# Reshaping a nanobody against a lipocalin-like protein

The nanobody covers a patch of strands and loops on a lipocalin-like domain-containing protein from Bacteroidota. The strands offer aromatic, aliphatic and polar side chains, while the loops are rich in lysine and glutamate.

Target: MNNKIRITIFVVVLFTFSVYNVNAQTVDKDDLIKKWYLDTYKIGVEKYPPSKKEKNDYILFKKDMTFISMSEGKKESGVWMLNTNGNYIMMTDDKREKVKAYIRTLTPEVLALCFDIKEIREVEICYKSNL

Starting nanobody: EVQLVESGGGLVRAGGSLRLSCAASLRGGDLVNYIMGWFRQDPGKEREFVAAIFWRSSATSYPDSVKGRFTISKDNARNAVYLQMNNLKPEDTAVYYCAVKLRFHPFRREWDYWGQGTQVTVSS

The two are predicted to dock like this:
Amino acid sequence: MNNKIRITIFVVVLFTFSVYNVNAQTVDKDDLIKKWYLDTYKIGVEKYPPSKKEKNDYILFKKDMTFISMSEGKKESGVWMLNTNGNYIMMTDDKREKVKAYIRTLTPEVLALCFDIKEIREVEICYKSNL
Amino acid sequence: EVQLVESGGGLVRAGGSLRLSCAASLRGGDLVNYIMGWFRQDPGKEREFVAAIFWRSSATSYPDSVKGRFTISKDNARNAVYLQMNNLKPEDTAVYYCAVKLRFHPFRREWDYWGQGTQVTVSS
Repeated sequence: MNNKIRITIFVVVLFTFSVYNVNAQTVDKDDLIKKWYLDTYKIGVEKYPPSKKEKNDYILFKKDMTFISMSEGKKESGVWMLNTNGNYIMMTDDKREKVKAYIRTLTPEVLALCFDIKEIREVEICYKSNL
Repeated sequence: EVQLVESGGGLVRAGGSLRLSCAASLRGGDLVNYIMGWFRQDPGKEREFVAAIFWRSSATSYPDSVKGRFTISKDNARNAVYLQMNNLKPEDTAVYYCAVKLRFHPFRREWDYWGQGTQVTVSS
């Protein structure tokens, strides 16, 4: 009788630890500070490869709160800020244009962003880190 | 190389309808991921976004000023897009341009190819 009670409690404790680990998700600024290479576009459930011209495209978030965006050999730069309440990155380029980038996924290897820009709002832009 | 040819513009009374067409020569190029769209412009004013369609997914986008009145659609076989404009108002009077955007990169906001434009005039 005591062994069954101990086994039951132990199983419940293990189950709750597993649930906690699955649900522990936070956006950490330090996880963003790396070079993110363009990997995939996602529109709805469908995934699409980038064009050949976009092969070397990336976004680099730096510790000094600046960023570099590479598109087909052309660099743009600006400043970034993380808004943890709204789960987005506010990016301001050198032309003072502001863009919200909503974070859909952030892991050590994967960053998925949806930009609040009318023409591409439906696109989830997926990046990978190869560091 | 992309060539875009618009047609279907004209004079229409307020409350009327027009359908614009844009034929594109895109199949020989890099046609994996692109957006086709419509813009409009009065003389001396900036171009205004009107409608866009993502070629592969058929997802569409509109500003509030035309939502519910204008519909963009595509025809894969003809390599064409259409703009159905219903319940037209005098403020819809403009030159309408077809355009293609080949890149989704957020800091490459300019559209890559443009048509010559077609005039739409809405009289009261």

Every structure and binding effect here is computed, not measured. Numbering is sequential along each chain. Each variant changes the nanobody and is compared with the reference, the best design so far.

## What does lysine in place of Arg103 do?

Result: Predicted affinity is about the same, and the reference stays. In CDR3, Arg103 forms a salt bridge with target Glu72; lysine touches that glutamate without the bridge. New contacts between binder Asp30 and target Lys52 may compensate.

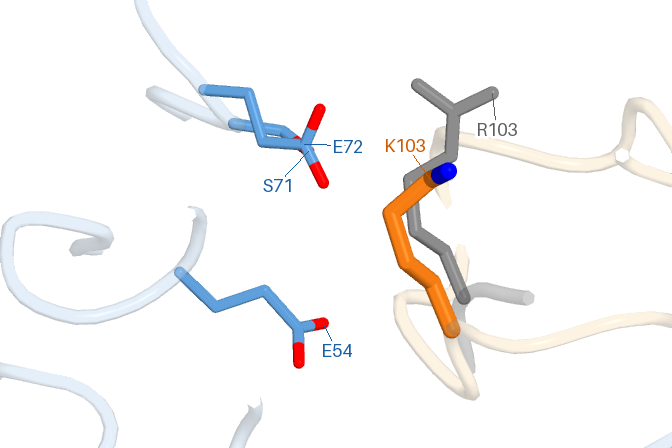
Lysine (orange) in place of Arg103 (gray), with target Glu54, Ser71 and Glu72 (blue). These views use one predicted model apiece and draw its polar contacts as dashes; the discussion ignores those that don't recur across predictions.

## How does tyrosine in place of Asn33 fare?

Result: Predicted binding holds steady, so Asn33 stays. Both side chains hydrogen-bond from CDR1 to the backbone of target Pro49. The ring also rests against target Tyr41, Tyr48 and Pro49, but this extra contact brings no evident gain.

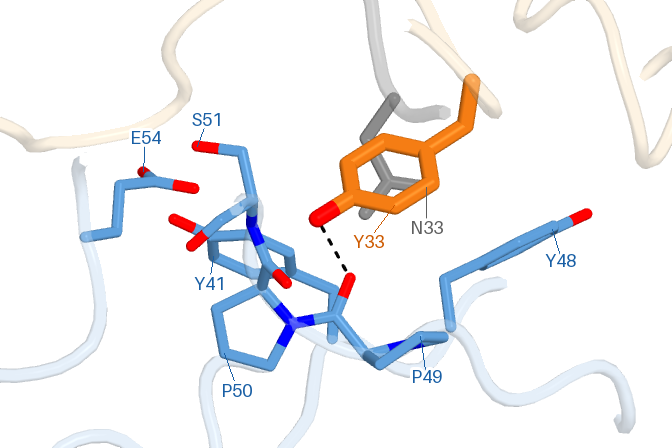
Tyrosine in place of Asn33, with target Tyr41, Tyr48 and Pro49.

## What about asparagine in place of Asp30?

Result: Predicted affinity is essentially unchanged, and the reference stands. This CDR1 aspartate only grazes target Ser51 and Lys52, and asparagine makes no lasting contact, suggesting that the charge matters little in this pose.

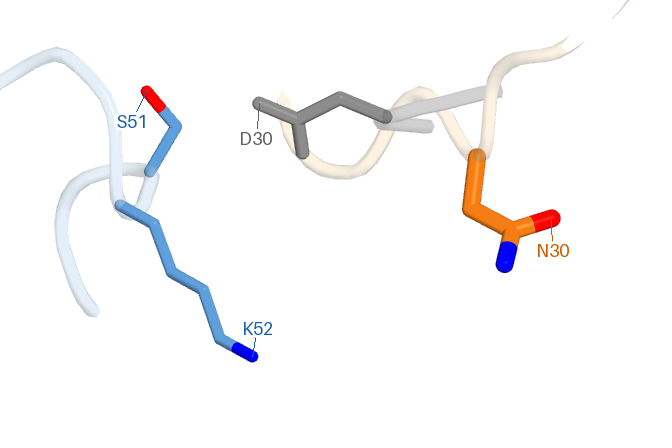
Asparagine in place of Asp30, with target Ser51 and Lys52.

## What do isoleucine in place of Arg103 and leucine in place of Arg108 do?

Result: This is a far poorer predicted binder and is dropped. In the reference, Arg103 pairs with target Glu72 and Arg108 hydrogen-bonds to target Ser71. Hydrocarbon side chains can do neither, a plausible cause, though the variant has no reliable pose to inspect.

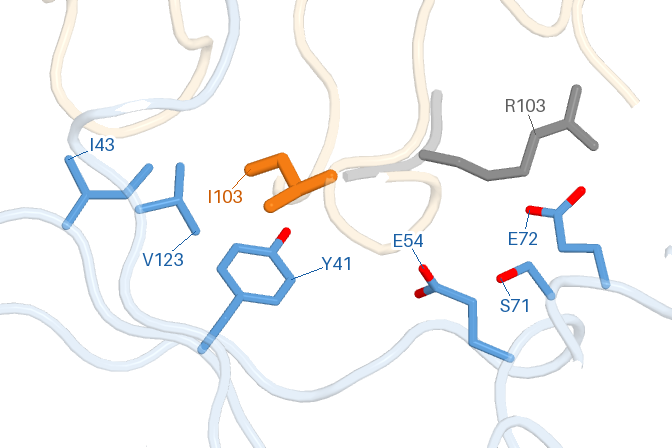
Isoleucine in place of Arg103, with target Glu54, Ser71 and Glu72.

## How do threonine in place of His105 and phenylalanine in place of Pro106 fare?

Result: Predicted affinity falls, and neither is kept. Phenylalanine retains proline's contact with target Phe115 and adds Ile59 and Met91. Threonine, however, loses histidine's hydrogen bond to target Ser69 and only brushes Ser71. Either CDR3 change could be responsible.

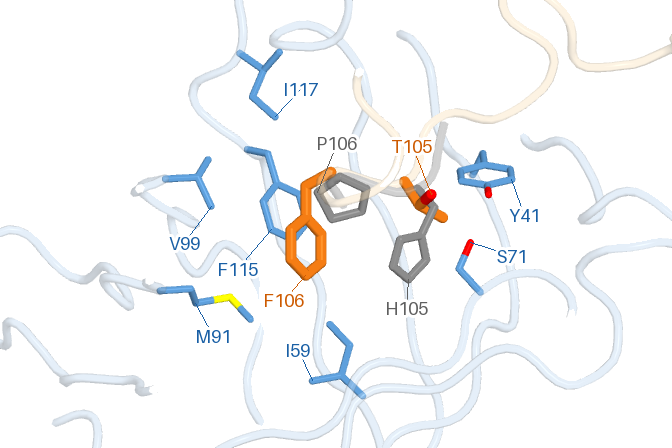
Threonine in place of His105 and phenylalanine in place of Pro106, with target Ile59, Ser71, Met91 and Phe115.

## What about serine in place of Arg108?

Result: The change is predicted to weaken binding, so arginine stays. Despite lying near the target's positive Lys74, Arg108 hydrogen-bonds to both backbone and side chain of target Ser71. Serine scarcely reaches that residue, suggesting that arginine's length and bonding outweigh any repulsion.

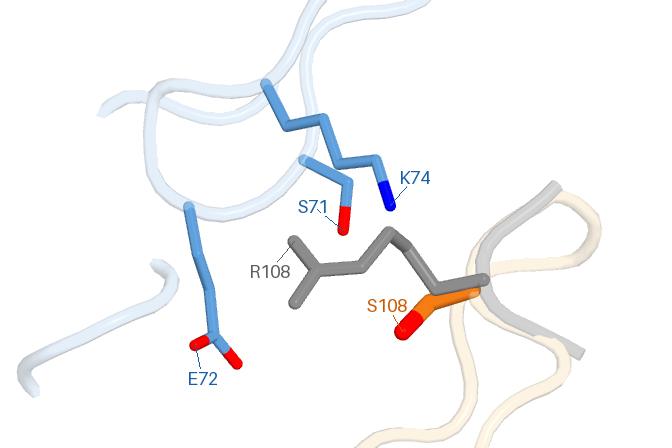
Serine in place of Arg108, with target Ser71, Glu72 and Lys74.

## What does tyrosine in place of Phe104 do?

Result: Predicted affinity rises sharply, and this variant becomes the reference. The CDR3 ring still lies against target Tyr41 and Val123 and now also meets Ile43 and Ile120. Tyrosine adds only a hydroxyl, with no new hydrogen bond apparent, so a closer fit to this hydrophobic patch may explain the gain. Elsewhere, CDR1 gains contacts while other CDR3 residues lose some.

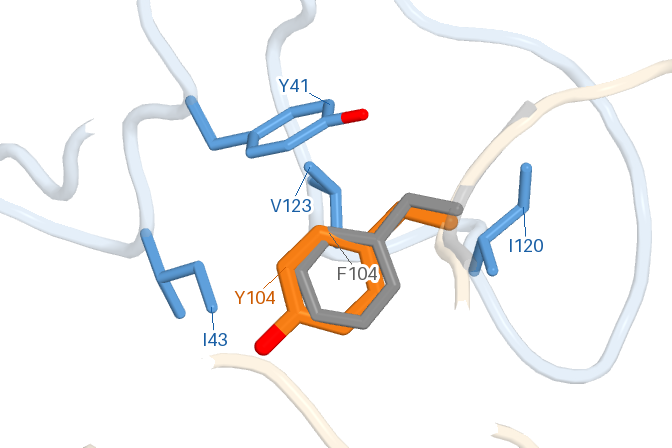
Tyrosine in place of Phe104, with target Tyr41, Ile43, Ile120 and Val123.

## What comes of alanine in place of Ser57 and aspartate in place of His105?

Result: The pair makes a better predicted binder and is carried forward. In CDR2, alanine keeps serine's contacts with target Ile43 and Tyr48, perhaps suiting those largely nonpolar neighbors better. Aspartate hydrogen-bonds to target Ser71 instead of Ser69, although it approaches the target's similarly charged Glu54 and Asp57. Binder Pro106 and Phe107 gain contacts with target Ile125 and Ile59, respectively. Neither change can be credited alone.

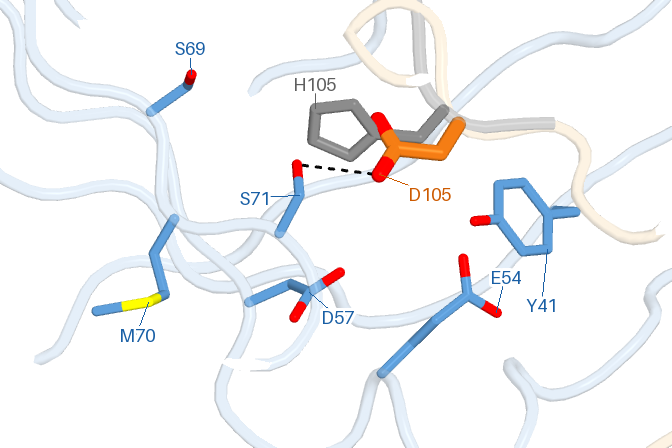
Aspartate in place of His105, with target Glu54, Asp57, Ser69 and Ser71.

## How do methionine in place of Asn33 and valine in place of Ala57 fare?

Result: Predicted affinity falls steeply, and the reference stands. Methionine loses asparagine's hydrogen bond to the backbone of target Pro49 and finds no stable partner. Valine keeps target Ile43 but trades Tyr48 for Glu46. The nanobody shifts position, possibly because of the lost bond or the added bulk.

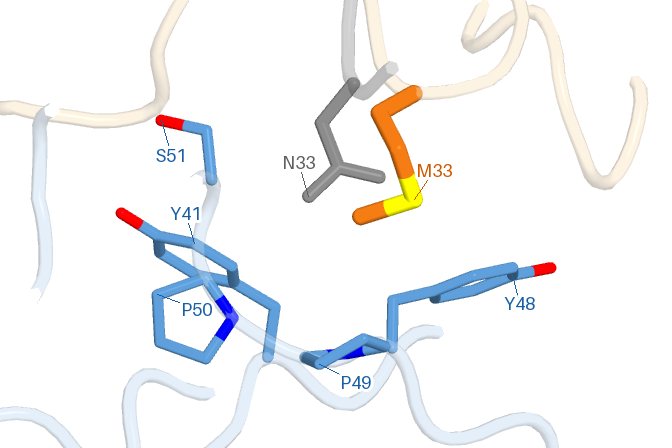
Methionine in place of Asn33, with target Tyr41, Tyr48 and Pro49.

## What about isoleucine in place of both Phe54 and Arg56?

Result: Together these changes are predicted to strengthen binding, giving a new reference. In CDR2, Phe54 presses against target Ile43 and Val123, which Ile54 only skims. Ile56 keeps arginine's contact with target Tyr48, without the charge. The benefit may be indirect: binder Val32 gains target Tyr48, and binder Asn33 swaps its bond to target Pro49 for bonds to Ser51 and Glu54.

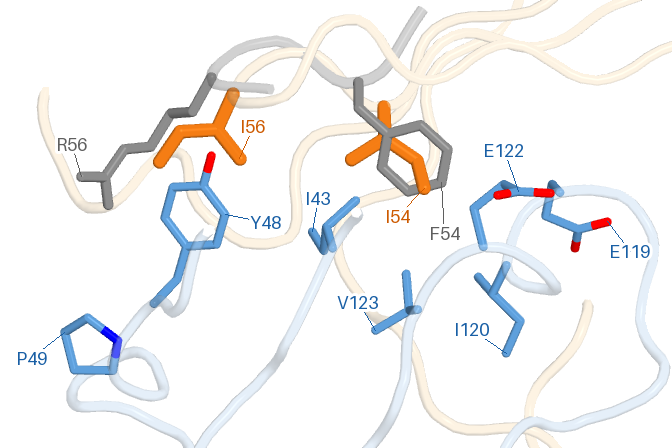
Isoleucine in place of Phe54 and Arg56, with target Ile43, Tyr48 and Val123.

## What do isoleucine in place of Val32 and leucine in place of Pro106 do?

Result: The variant is a much poorer predicted binder and is discarded. In the reference, Val32 touches target Tyr48 and Ser51, and Pro106 touches target Phe115. Larger side chains might crowd these sites, or losing proline might loosen CDR3, but no dependable pose emerges to tell us.

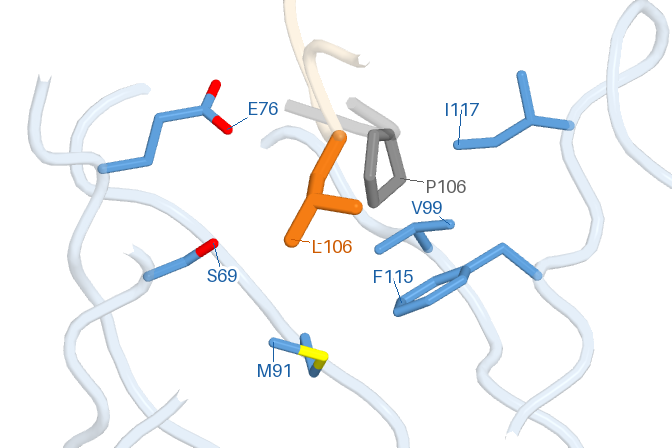
Leucine in place of Pro106, with target Met91, Val99 and Phe115.

## What comes of proline in place of both Ser61 and Leu102?

Result: The pair is predicted to weaken binding greatly and is not kept. Ser61 in CDR2 hydrogen-bonds to the backbone of target Lys118, and the backbone of Leu102 in CDR3 bonds to target Lys53. Both bonds vanish, as do some CDR1 contacts. Proline lacks serine's hydroxyl and restricts the backbone, so either change could disturb the fit.

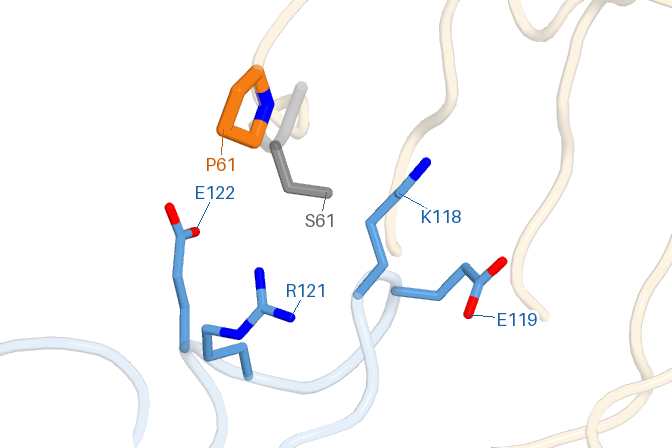
Proline in place of Ser61, with target Lys118 and Glu122.

## How do lysine in place of Ile35 and glutamate in place of Asp105 fare?

Result: Predicted affinity falls a long way, so the reference stays. There, Ile35 in CDR1 rests against target Glu119, and Asp105 hydrogen-bonds to target Ser71. The longer replacements may fit poorly, but their pose is too uncertain for contacts to explain the loss.

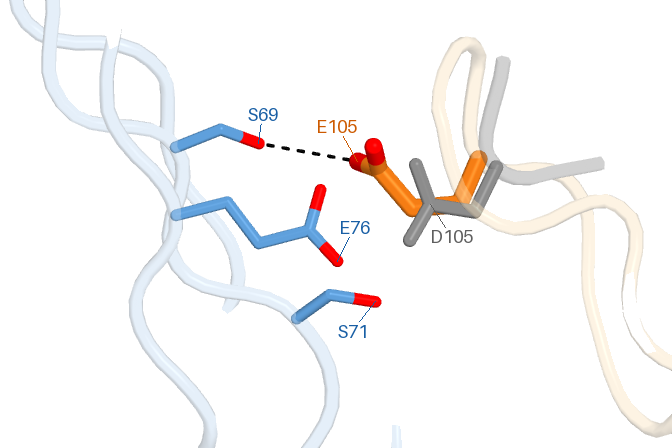
Glutamate in place of Asp105, with target Ser69, Ser71 and Glu76.

## What about tyrosine in place of Asp30 and phenylalanine in place of Ile54?

Result: This far poorer predicted binder is set aside. The restored phenylalanine contacts target Ile43, Ile120, Glu122 and Val123, engaging more than isoleucine does. Yet tyrosine loses aspartate's contact with target Ser51, as do binder Val32 and Asn33. Disturbing CDR1 may outweigh the added packing, though either change could cause that.

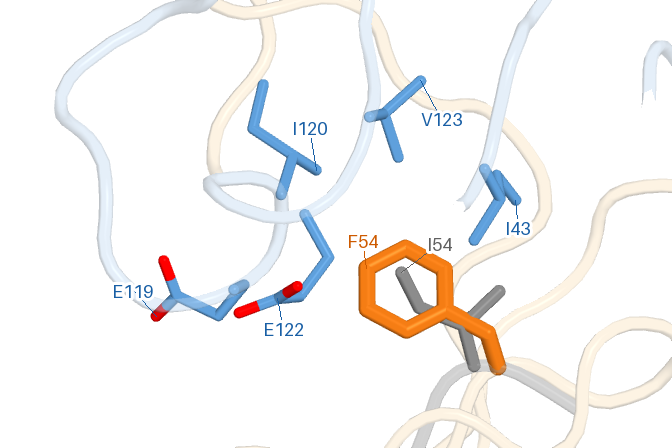
Phenylalanine in place of Ile54, with target Ile43, Ile120, Glu122 and Val123.

## What does methionine in place of Asp30 do?

Result: Predicted affinity falls, and Asp30 stays. Aspartate touches target Ser51, whereas methionine has no settled contact. Binder Val32 and Asn33 again lose target Ser51. Since asparagine is tolerated here in the starting design, size may matter more than charge, although the reference has since changed.

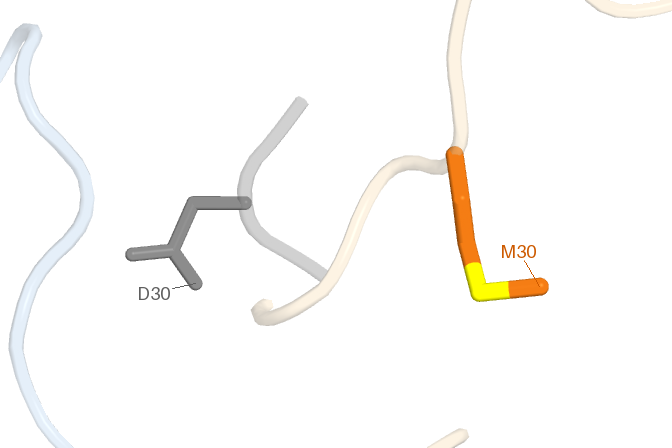
Methionine in place of Asp30, with the old binder overlaid on the new pose and no target residue near enough to draw.

## The resulting nanobody

The best design carries isoleucine in place of Phe54 and Arg56, alanine in place of Ser57, tyrosine in place of Phe104 and aspartate in place of His105. It is a far better predicted binder than the start, with a confidently modelled interface.

Final nanobody: EVQLVESGGGLVRAGGSLRLSCAASLRGGDLVNYIMGWFRQDPGKEREFVAAIIWIASATSYPDSVKGRFTISKDNARNAVYLQMNNLKPEDTAVYYCAVKLRYDPFRREWDYWGQGTQVTVSS

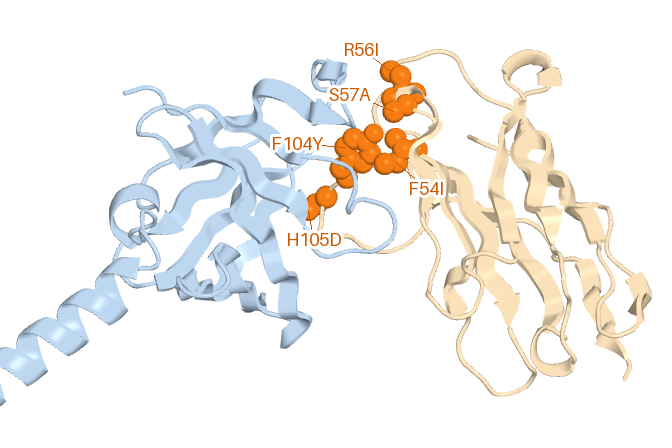
The final complex, with the target pale blue, the binder pale orange and changed side chains as orange spheres.

## What this target wants

The predictions favor a CDR3 that sets rings against the target's hydrophobic surface: Tyr104 on target Tyr41, Ile120 and Val123, Pro106 on target Phe115, and the untested Phe107 on target Phe67 and Met91. Only tyrosine's benefit is isolated by a single change. Around these rings, they favor polar partners: Asp105 and a long Arg108 for target Ser71, and arginine or lysine at binder position 103 for target Glu72.

In CDR2, they favor aliphatic Ile54, Ile56 and a small Ala57 near target Ile43 and Tyr48. In CDR1, they favor compact Asp30, Val32 and Asn33 around target Ser51.

They disfavor serine at binder position 108, bulk at 30, and prolines introduced together at 61 and 102. Extra packing alone does not reliably raise predicted affinity, especially when hydrogen bonds are lost elsewhere.